# A minibinder for bacterial NADH-quinone oxidoreductase subunit C

The target was bacterial NADH-quinone oxidoreductase subunit C.

Target sequence: MEPSEIFARLEKQFAAKVSDFKGDVQEPYFSVDAEAILEICRFLRDDAELKFEVLSDQTAVDWPKEEKIQVVYHLYSYAHRHQIVLKVDLPRDNPTIATAEGIWKVANWFEREIFDLFGVIFEGHSDLRRIMLPEDWVGYPLRKDYVEQEEYDGISTQRAPLVDKLMR

Starting minibinder: MITLEDYVKLVKNPEKFFDLLYFASTYEVDDDDYDDFGKFILFLVRLRRALEYNDEKRLRFYEKFFEKNKPEFEKFFKKFFGH

A model of the two together, with the target as the first chain:
Amino acid sequence: MEPSEIFARLEKQFAAKVSDFKGDVQEPYFSVDAEAILEICRFLRDDAELKFEVLSDQTAVDWPKEEKIQVVYHLYSYAHRHQIVLKVDLPRDNPTIATAEGIWKVANWFEREIFDLFGVIFEGHSDLRRIMLPEDWVGYPLRKDYVEQEEYDGISTQRAPLVDKLMR
Amino acid sequence: MITLEDYVKLVKNPEKFFDLLYFASTYEVDDDDYDDFGKFILFLVRLRRALEYNDEKRLRFYEKFFEKNKPEFEKFFKKFFGH
């Protein structure tokens, strides 16, 4: 199913709860209202023509000027070999959204990473705690206004050879 | 020896990568390995994205994460991909 057809199917079912389809990019996406995320994800997973069994990525983007944190869901259908991206805007000062771990079990770890690094609260998450950083770490290092520590545990936070290799 | 290039080959293989993510999306993981397997999944997904987006800030962060967890990642790599 083409991305535009996926969006049209979602728009038919959910009306204004989905919007802003962008099909002329490498990874086509649309916007989802935060309060509708679970019902929309469940429909995307369970509908016979959609069958999004795989959450291949879940991440966040910080937009401080727009006063939002955007949660991004990358979905893949193993059965149909099609993809779609969902984007959900949350208020930056109180970023809260329902957990998707009941739909895709891998969301448990992605959501702990997003909580750890961005401070998004996933309501109903079974064990929302830091996974990337030590539990005594202060702040959210992937927010754009975060002041990086020059060293932590004796390891430099400056560009390392792995980053140089991958970025070249 | 399992090298970074071996992890890069893994995440560039769509069949292996999406098979692993299908497993991780669908099935409950043994509690004894739960957090360590989660870190392995997070690392692979972030490595794949780093190759696609060239996000230097995130790569610096995940490089520290990789170095801290390297022995456990080697264990899971061998378990799932036959080394």

All structures here were computed, and every effect on binding was inferred from those predictions rather than measured.

## Helix 4 and its surroundings

Trial 1, F61V/K64L, came out level with the parent in the prediction. The binder's F61, in helix 4, had rested against target L117, M132 and L133, which the smaller valine no longer reached. Binder position 64 made no lasting contact as either residue. The ring's hydrophobic contacts thus appeared dispensable, but the starting design remained the parent.

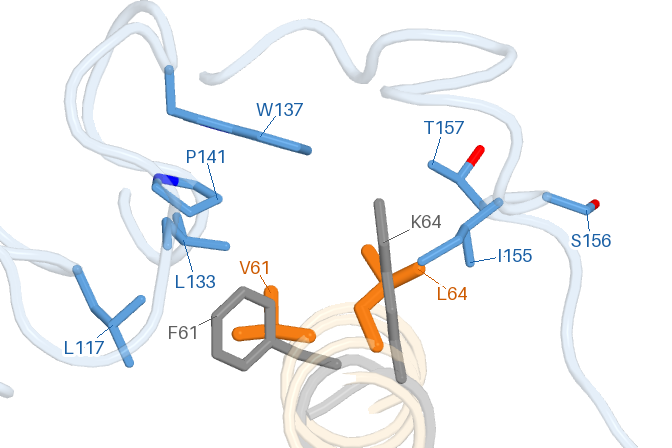
F61V/K64L near target L117 and L133, with old side chains in gray, new ones in orange and target residues in blue. Dashes in these pictures mark polar contacts in a single prediction; only those that persist from model to model count as bonds in the text.

In trial 2, E28F/L47F/K57I/R58K was expected to make little difference. The binder lost the salt bridge from loop residue E28 to target K105, as well as the hydrogen bonds from R58 to target T59 and the A60 backbone. In exchange, binder I57 met target V163, and F61 and K64 reached target M167, while F47 found no partner. New nonpolar contacts may have offset the polar losses. The parent was unchanged.

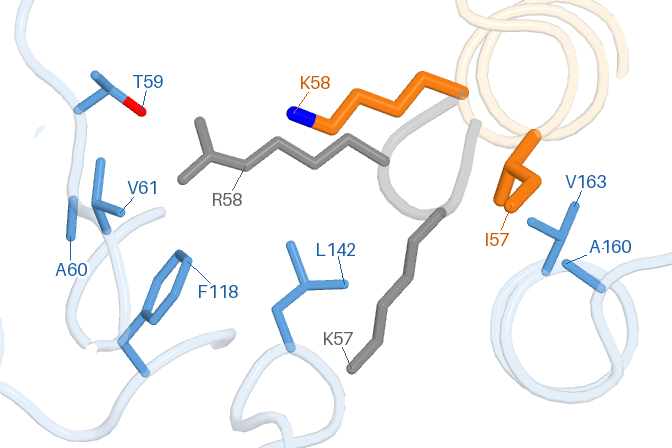
R58K and K57I, shown with target T59, A60, L142 and V163.

## Helices 2 and 3 and the neighboring loop

F18Y/R58L, trial 3, came out ahead in the prediction and became the parent. In helix 2, the binder's Y18 kept the phenylalanine's contacts with target S56 and Y76 and also touched Y78. Tyrosine offers the same flat ring plus a hydroxyl, a reasonable match for this partly polar surface. Binder L58 gave up the arginine's hydrogen bonds and only grazed target L162, again suggesting that those bonds were not essential. Either mutation could have supplied the gain.

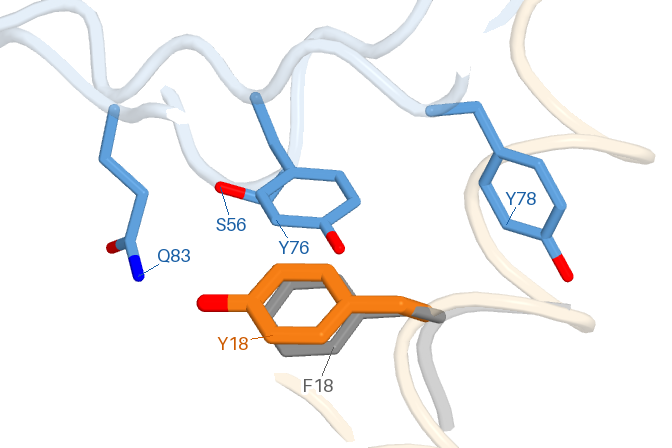
F18Y among target S56, Y76, Y78 and Q83.

Trial 4 introduced L42I/K57N/F61M, which was expected to help and was carried forward. In helix 3, binder I42 stayed against target W109, E113 and I131 but left F110, which the neighboring I41 now touched. The flexible M61 reached target L142, binder Y53 formed a hydrogen bond to target E27, and position 57 remained out of contact. A better fit of nonpolar side chains is a plausible explanation, though no mutation was tested alone.

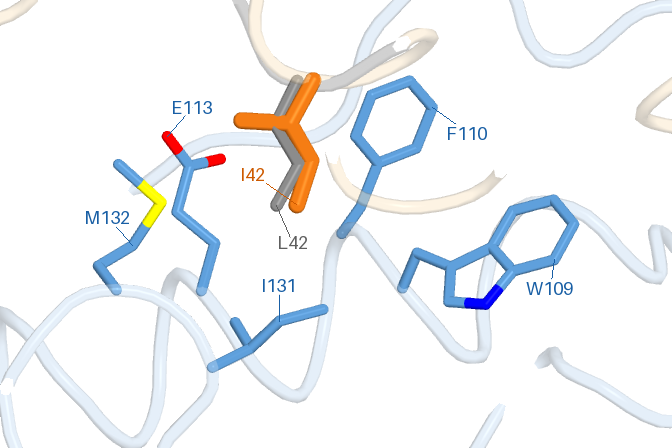
L42I beside target W109, F110, E113 and I131.

With E28D/F37W/F65Y, trial 5 fell behind in the prediction. Each new binder residue kept its predecessor's partner on the target: D28 with K105, W37 with W109 and Y65 with M132. However, the binder moved, its I41 slipped from target F110 to W109, and the new contacts of Y53 and M61 disappeared. The larger aromatic side chains may have been hard to accommodate in the original orientation.

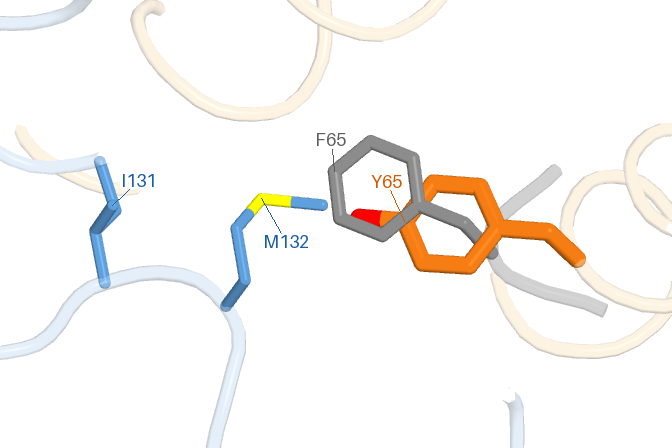
F65Y next to target I131 and M132.

The prediction for trial 6, E28D/R46K/N57F, was essentially unchanged, and the parent stayed. Binder K46 reproduced the arginine's salt bridges to target D57 and E113 and its hydrogen bond to the Q58 backbone, so either positive residue seemed to suit this acidic site. D28 still paired with target K105, while F57 only brushed target L142. The contacts of binder Y53 and M61 vanished here too, making their loss an unlikely sole cause of the previous setback.

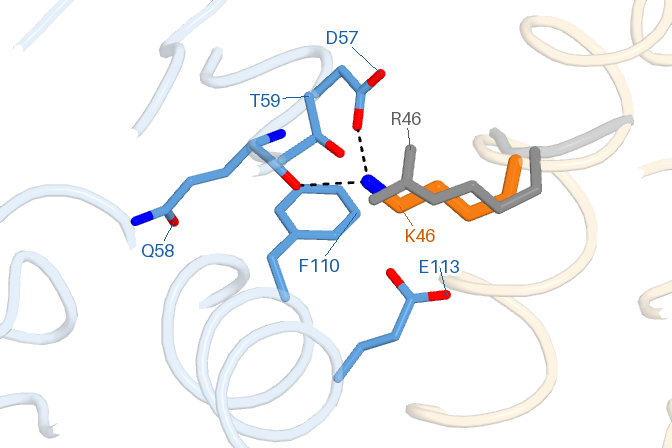
R46K with target D57, Q58, F110 and E113.

## The helix 2 face

Trial 7, L21V/Y22E/S25D, was expected to hurt badly. The binder's Y22 had lain across target E53, V54 and Y78, but glutamate kept only Y78 and brought a negative charge to a site containing E53. Binder S25 had hydrogen-bonded to the backbone of target L55. Aspartate, which cannot donate such a bond, engaged the K105 and V106 backbone instead. Binder V21 moved from target S56 to V54 and V106, the whole binder shifted, and its A24 lost a backbone hydrogen bond with V106. This closely fitted stretch seemed to tolerate the combined changes poorly.

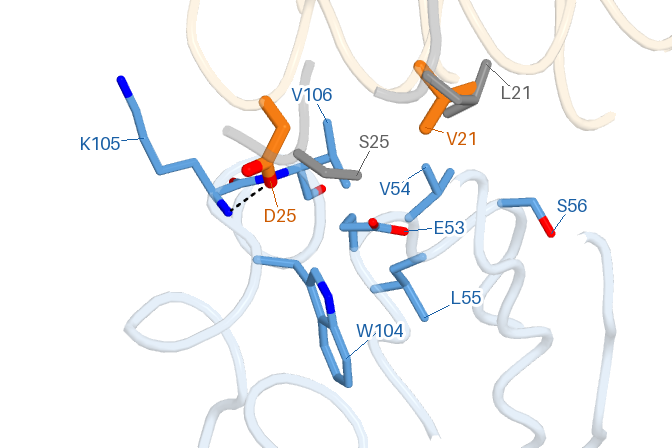
S25D and L21V near target V54, L55, S56, K105 and V106.

Y18F/D19E/D35A/Y62H came out behind in the prediction in trial 8. Binder F18 retained the ring contacts with target S56 and Y76, but the other mutations each removed polar interactions. The longer E19 lost the hydrogen bond to target Y78, A35 could not form salt bridges with target R112 and R129, and H62 stayed against target M132 without bonding to E113. Any of these losses could have contributed.

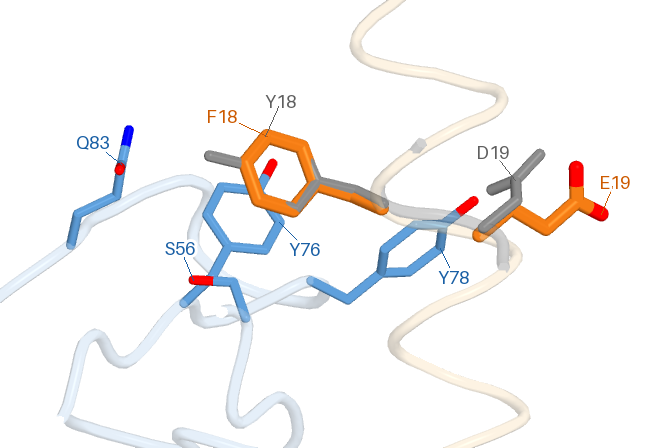
Y18F and D19E beside target S56, Y76, Y78 and Q83.

## Around target W109 and Y78

In trial 9, Y34D/A50P was expected to hurt. The binder's Y34 had covered target N108 and W109 and hydrogen-bonded to both, whereas the short, charged aspartate scarcely reached W109. The adjoining binder loop also let go, with E28 leaving target K105 and V29 leaving W109. Binder P50 gained contact with target M167, but proline lacks the backbone NH that a helix normally uses. Both the missing ring and strain in helix 3 were plausible causes.

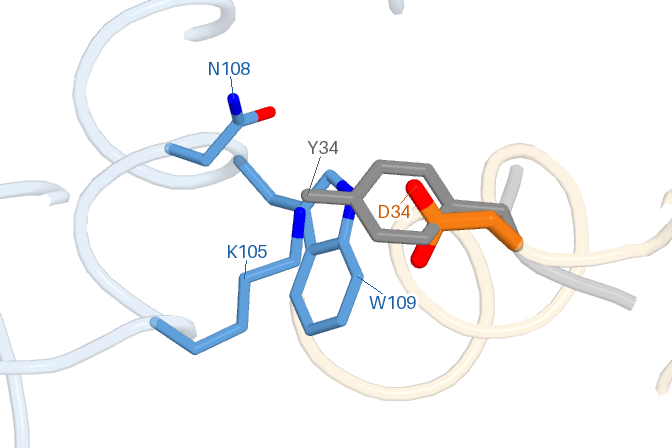
Y34D near target K105, N108 and W109.

Trial 10, Y18L/L21T, also trailed the parent in the prediction. Binder L18 kept target Y76 but exchanged S56 for V54, and T21 still touched S56. Farther away, binder M61 left target L142 and K64 met target M167. Replacing a ring and a leucine with smaller side chains may have left this surface less well covered, although the contacts alone did not settle the matter.

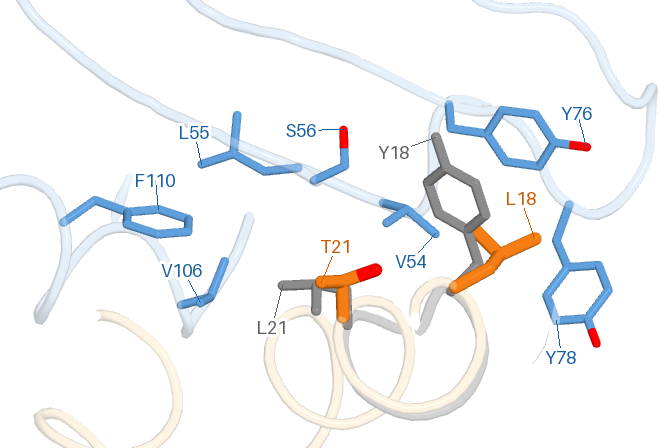
Y18L and L21T against target V54, S56 and Y76.

G38I/R60K put trial 11 far behind in the prediction. The binder's G38 had sat just within reach of target W109, and isoleucine now pressed against W109 and I131. The binder shifted, and in helix 2 its A24 lost target V106 while Y22 lost target E53. K60 made no lasting contact, where the arginine had merely been close to the like-charged target R159. The likelier culprit was therefore the bulk at position 38, where glycine may have allowed helix 3 to approach closely.

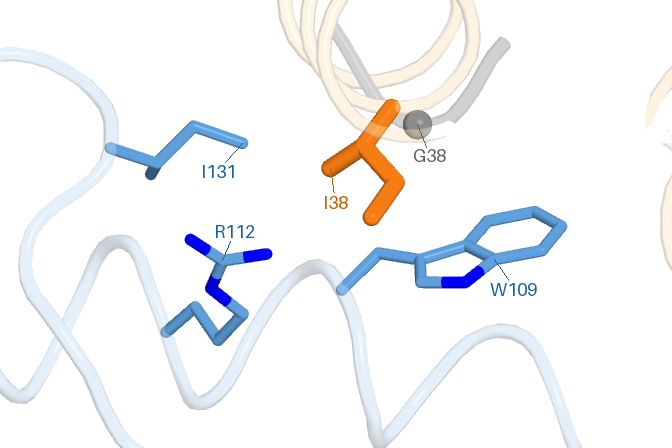
G38I with target W109, R112 and I131.

Trial 12 tried D19M/Y22V, a pair expected to hurt. Binder M19 lost both the hydrogen bond and the close contact with target Y78. V22 only skimmed target V54, leaving most of the tyrosine's surface uncovered. The hydrogen bonds from binder A24 to target V106 and from S25 to target L55 also went. As in trial 7, replacing Y22 coincided with disruption farther along helix 2, suggesting that its ring helped to seat the helix.

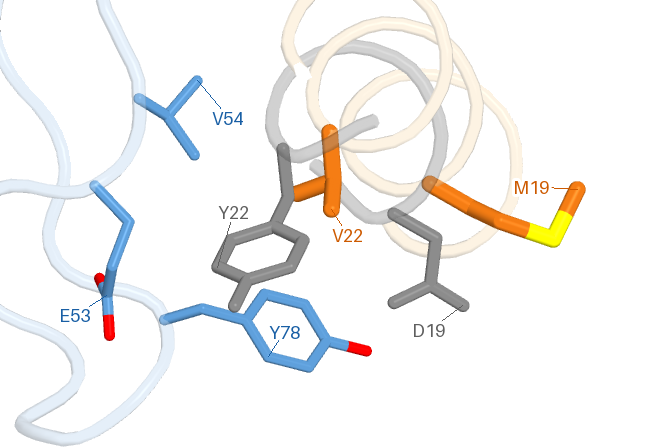
Y22V and D19M near target E53, V54 and Y78.

## The target arginines and neighboring patches

Y27G/D35E/E56D, in trial 13, was expected neither to help nor to hurt, and was not kept. Binder E35 preserved the salt bridges to target R112 and R129, whose long side chains could apparently accommodate either acid. G27 made a backbone hydrogen bond to target K105, although binder E28 fitted less closely there and V29 left target W109. Binder position 56 had no lasting partner before or after.

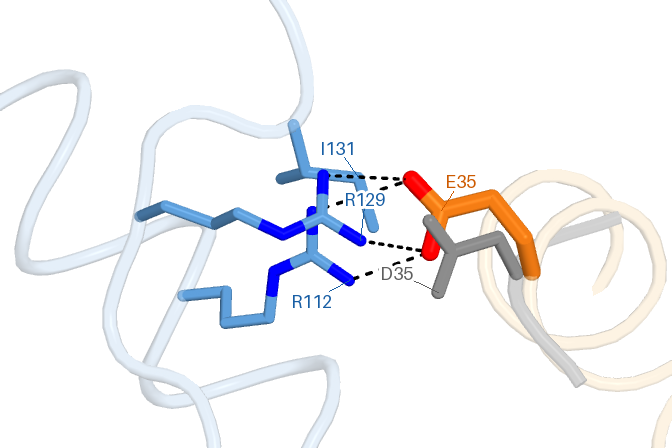
D35E beside target R112, R129 and I131.

Trial 14 combined E28D/Y34F/D35E/E63I, came out ahead in the prediction and became the new parent. Binder F34 lost the hydrogen bond to target N108 but kept its ring against N108 and W109, along with its backbone bond to W109. Taken with trial 9, this suggested that the ring mattered more than the hydroxyl. D28 and E35 maintained their salt bridges, and I63 met target L162 where the glutamate had made no lasting contact. Since E28D and D35E had each appeared in neutral trials, Y34F and the new hydrophobic contact were the more likely sources of the gain, though neither was isolated.

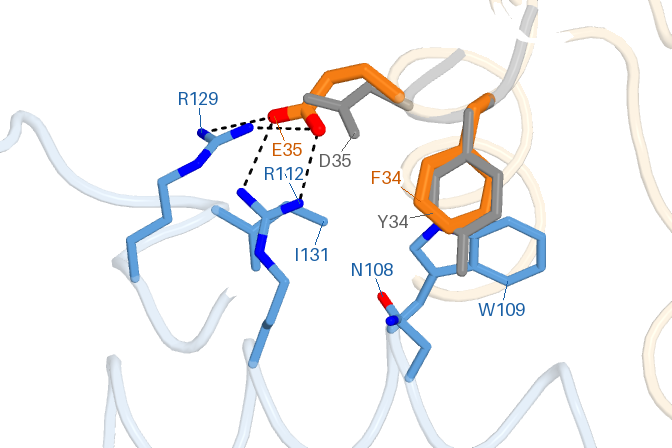
Y34F and D35E with target N108, W109, R112 and R129.

In trial 15, D19E/Y62H/F65K was expected to hurt. Binder E19 again failed to hydrogen-bond to target Y78, and H62 lost both target E113 and M132. The charged K65 also left M132 and only grazed L133, stripping that methionine of its aromatic neighbors. D19E and Y62H had shared the setback of trial 8 as well, so their separate effects remained unresolved.

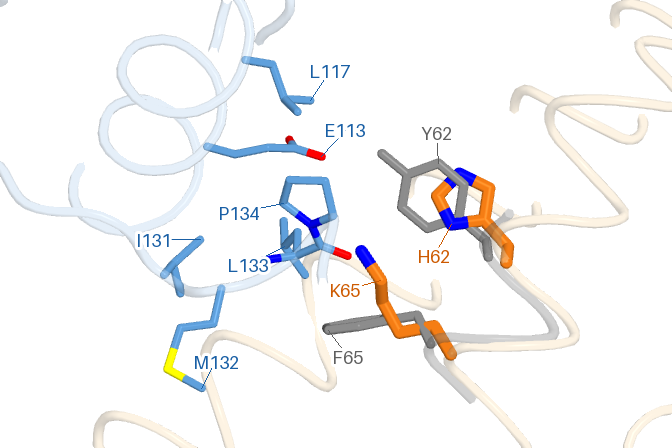
Y62H and F65K near target E113, M132 and L133.

S25D/E35N/D55E left trial 16 behind in the prediction. As in trial 7, binder D25 lost the serine's hydrogen bond to the target L55 backbone, and A24 parted from target V106. The neutral N35 kept a hydrogen bond to target R112 but could not replace the salt bridges to R112 and R129. Binder position 55 stayed out of contact, which pointed to the other two mutations as the probable causes.

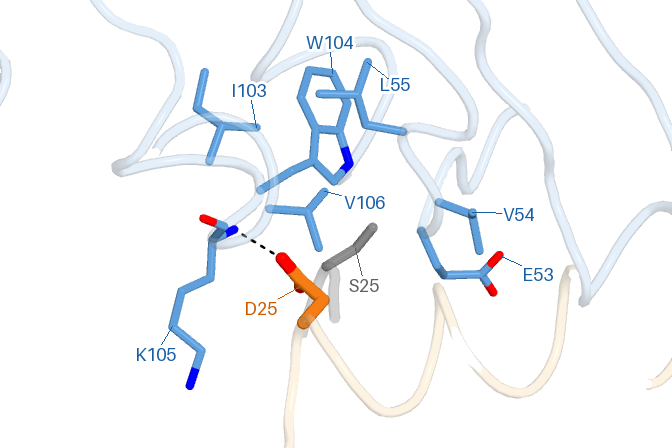
S25D among target L55, W104, K105 and V106.

## What the target favors

The best design was that of trial 14, carrying F18Y/E28D/Y34F/D35E/L42I/K57N/R58L/F61M/E63I. It came out far ahead of the starting design in the prediction, and its interface was modelled with confidence.

Final minibinder: MITLEDYVKLVKNPEKFYDLLYFASTYDVDDDDFEDFGKFIIFLVRLRRALEYNDENLLRMYIKFFEKNKPEFEKFFKKFFGH

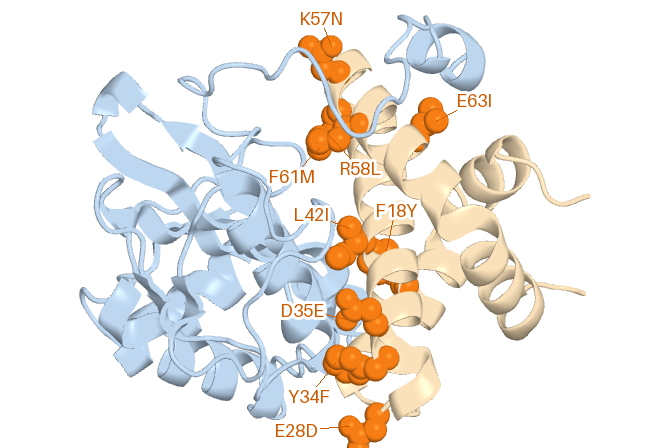
The final complex, with the target in pale blue, the binder in pale orange and the side chains that differ from the start as orange spheres.

On binder helix 2, the predictions favored a ring at 18 against target S56 and Y76, with the final tyrosine also hydrogen-bonding to target Q83. They favored aspartate at 19 for target Y78, leucine at 21, tyrosine at 22 across target E53, V54 and Y78, and a small hydrogen-bond donor at 25, where S25 and A24 bonded to the target backbone.

On helix 3, they favored phenyl rings at 34 and 37, aliphatic residues at 41, 42 and 45 around target W109 and F110, and glycine at 38. Complementary charges surrounded this core: an acid at binder 35 for target R112 and R129, and positive residues at 46 and 49 for target D57, E113 and E27. An acid at 28 paired with target K105, though it seemed less essential.

On helix 4, the favored design had Y62 bonding to target E113, Y62 and F65 covering target M132, and nonpolar residues at 61 and 63 reaching target L142 and L162. Binder positions 57, 58 and 61 appeared comparatively forgiving.

Although mutations were always tested in groups, the predictions argued against bulk at binder position 38, aspartate at 25, loss of the rings at 18, 22, 34 or 65, loss of the charge at 35, and replacement of D19 or Y62.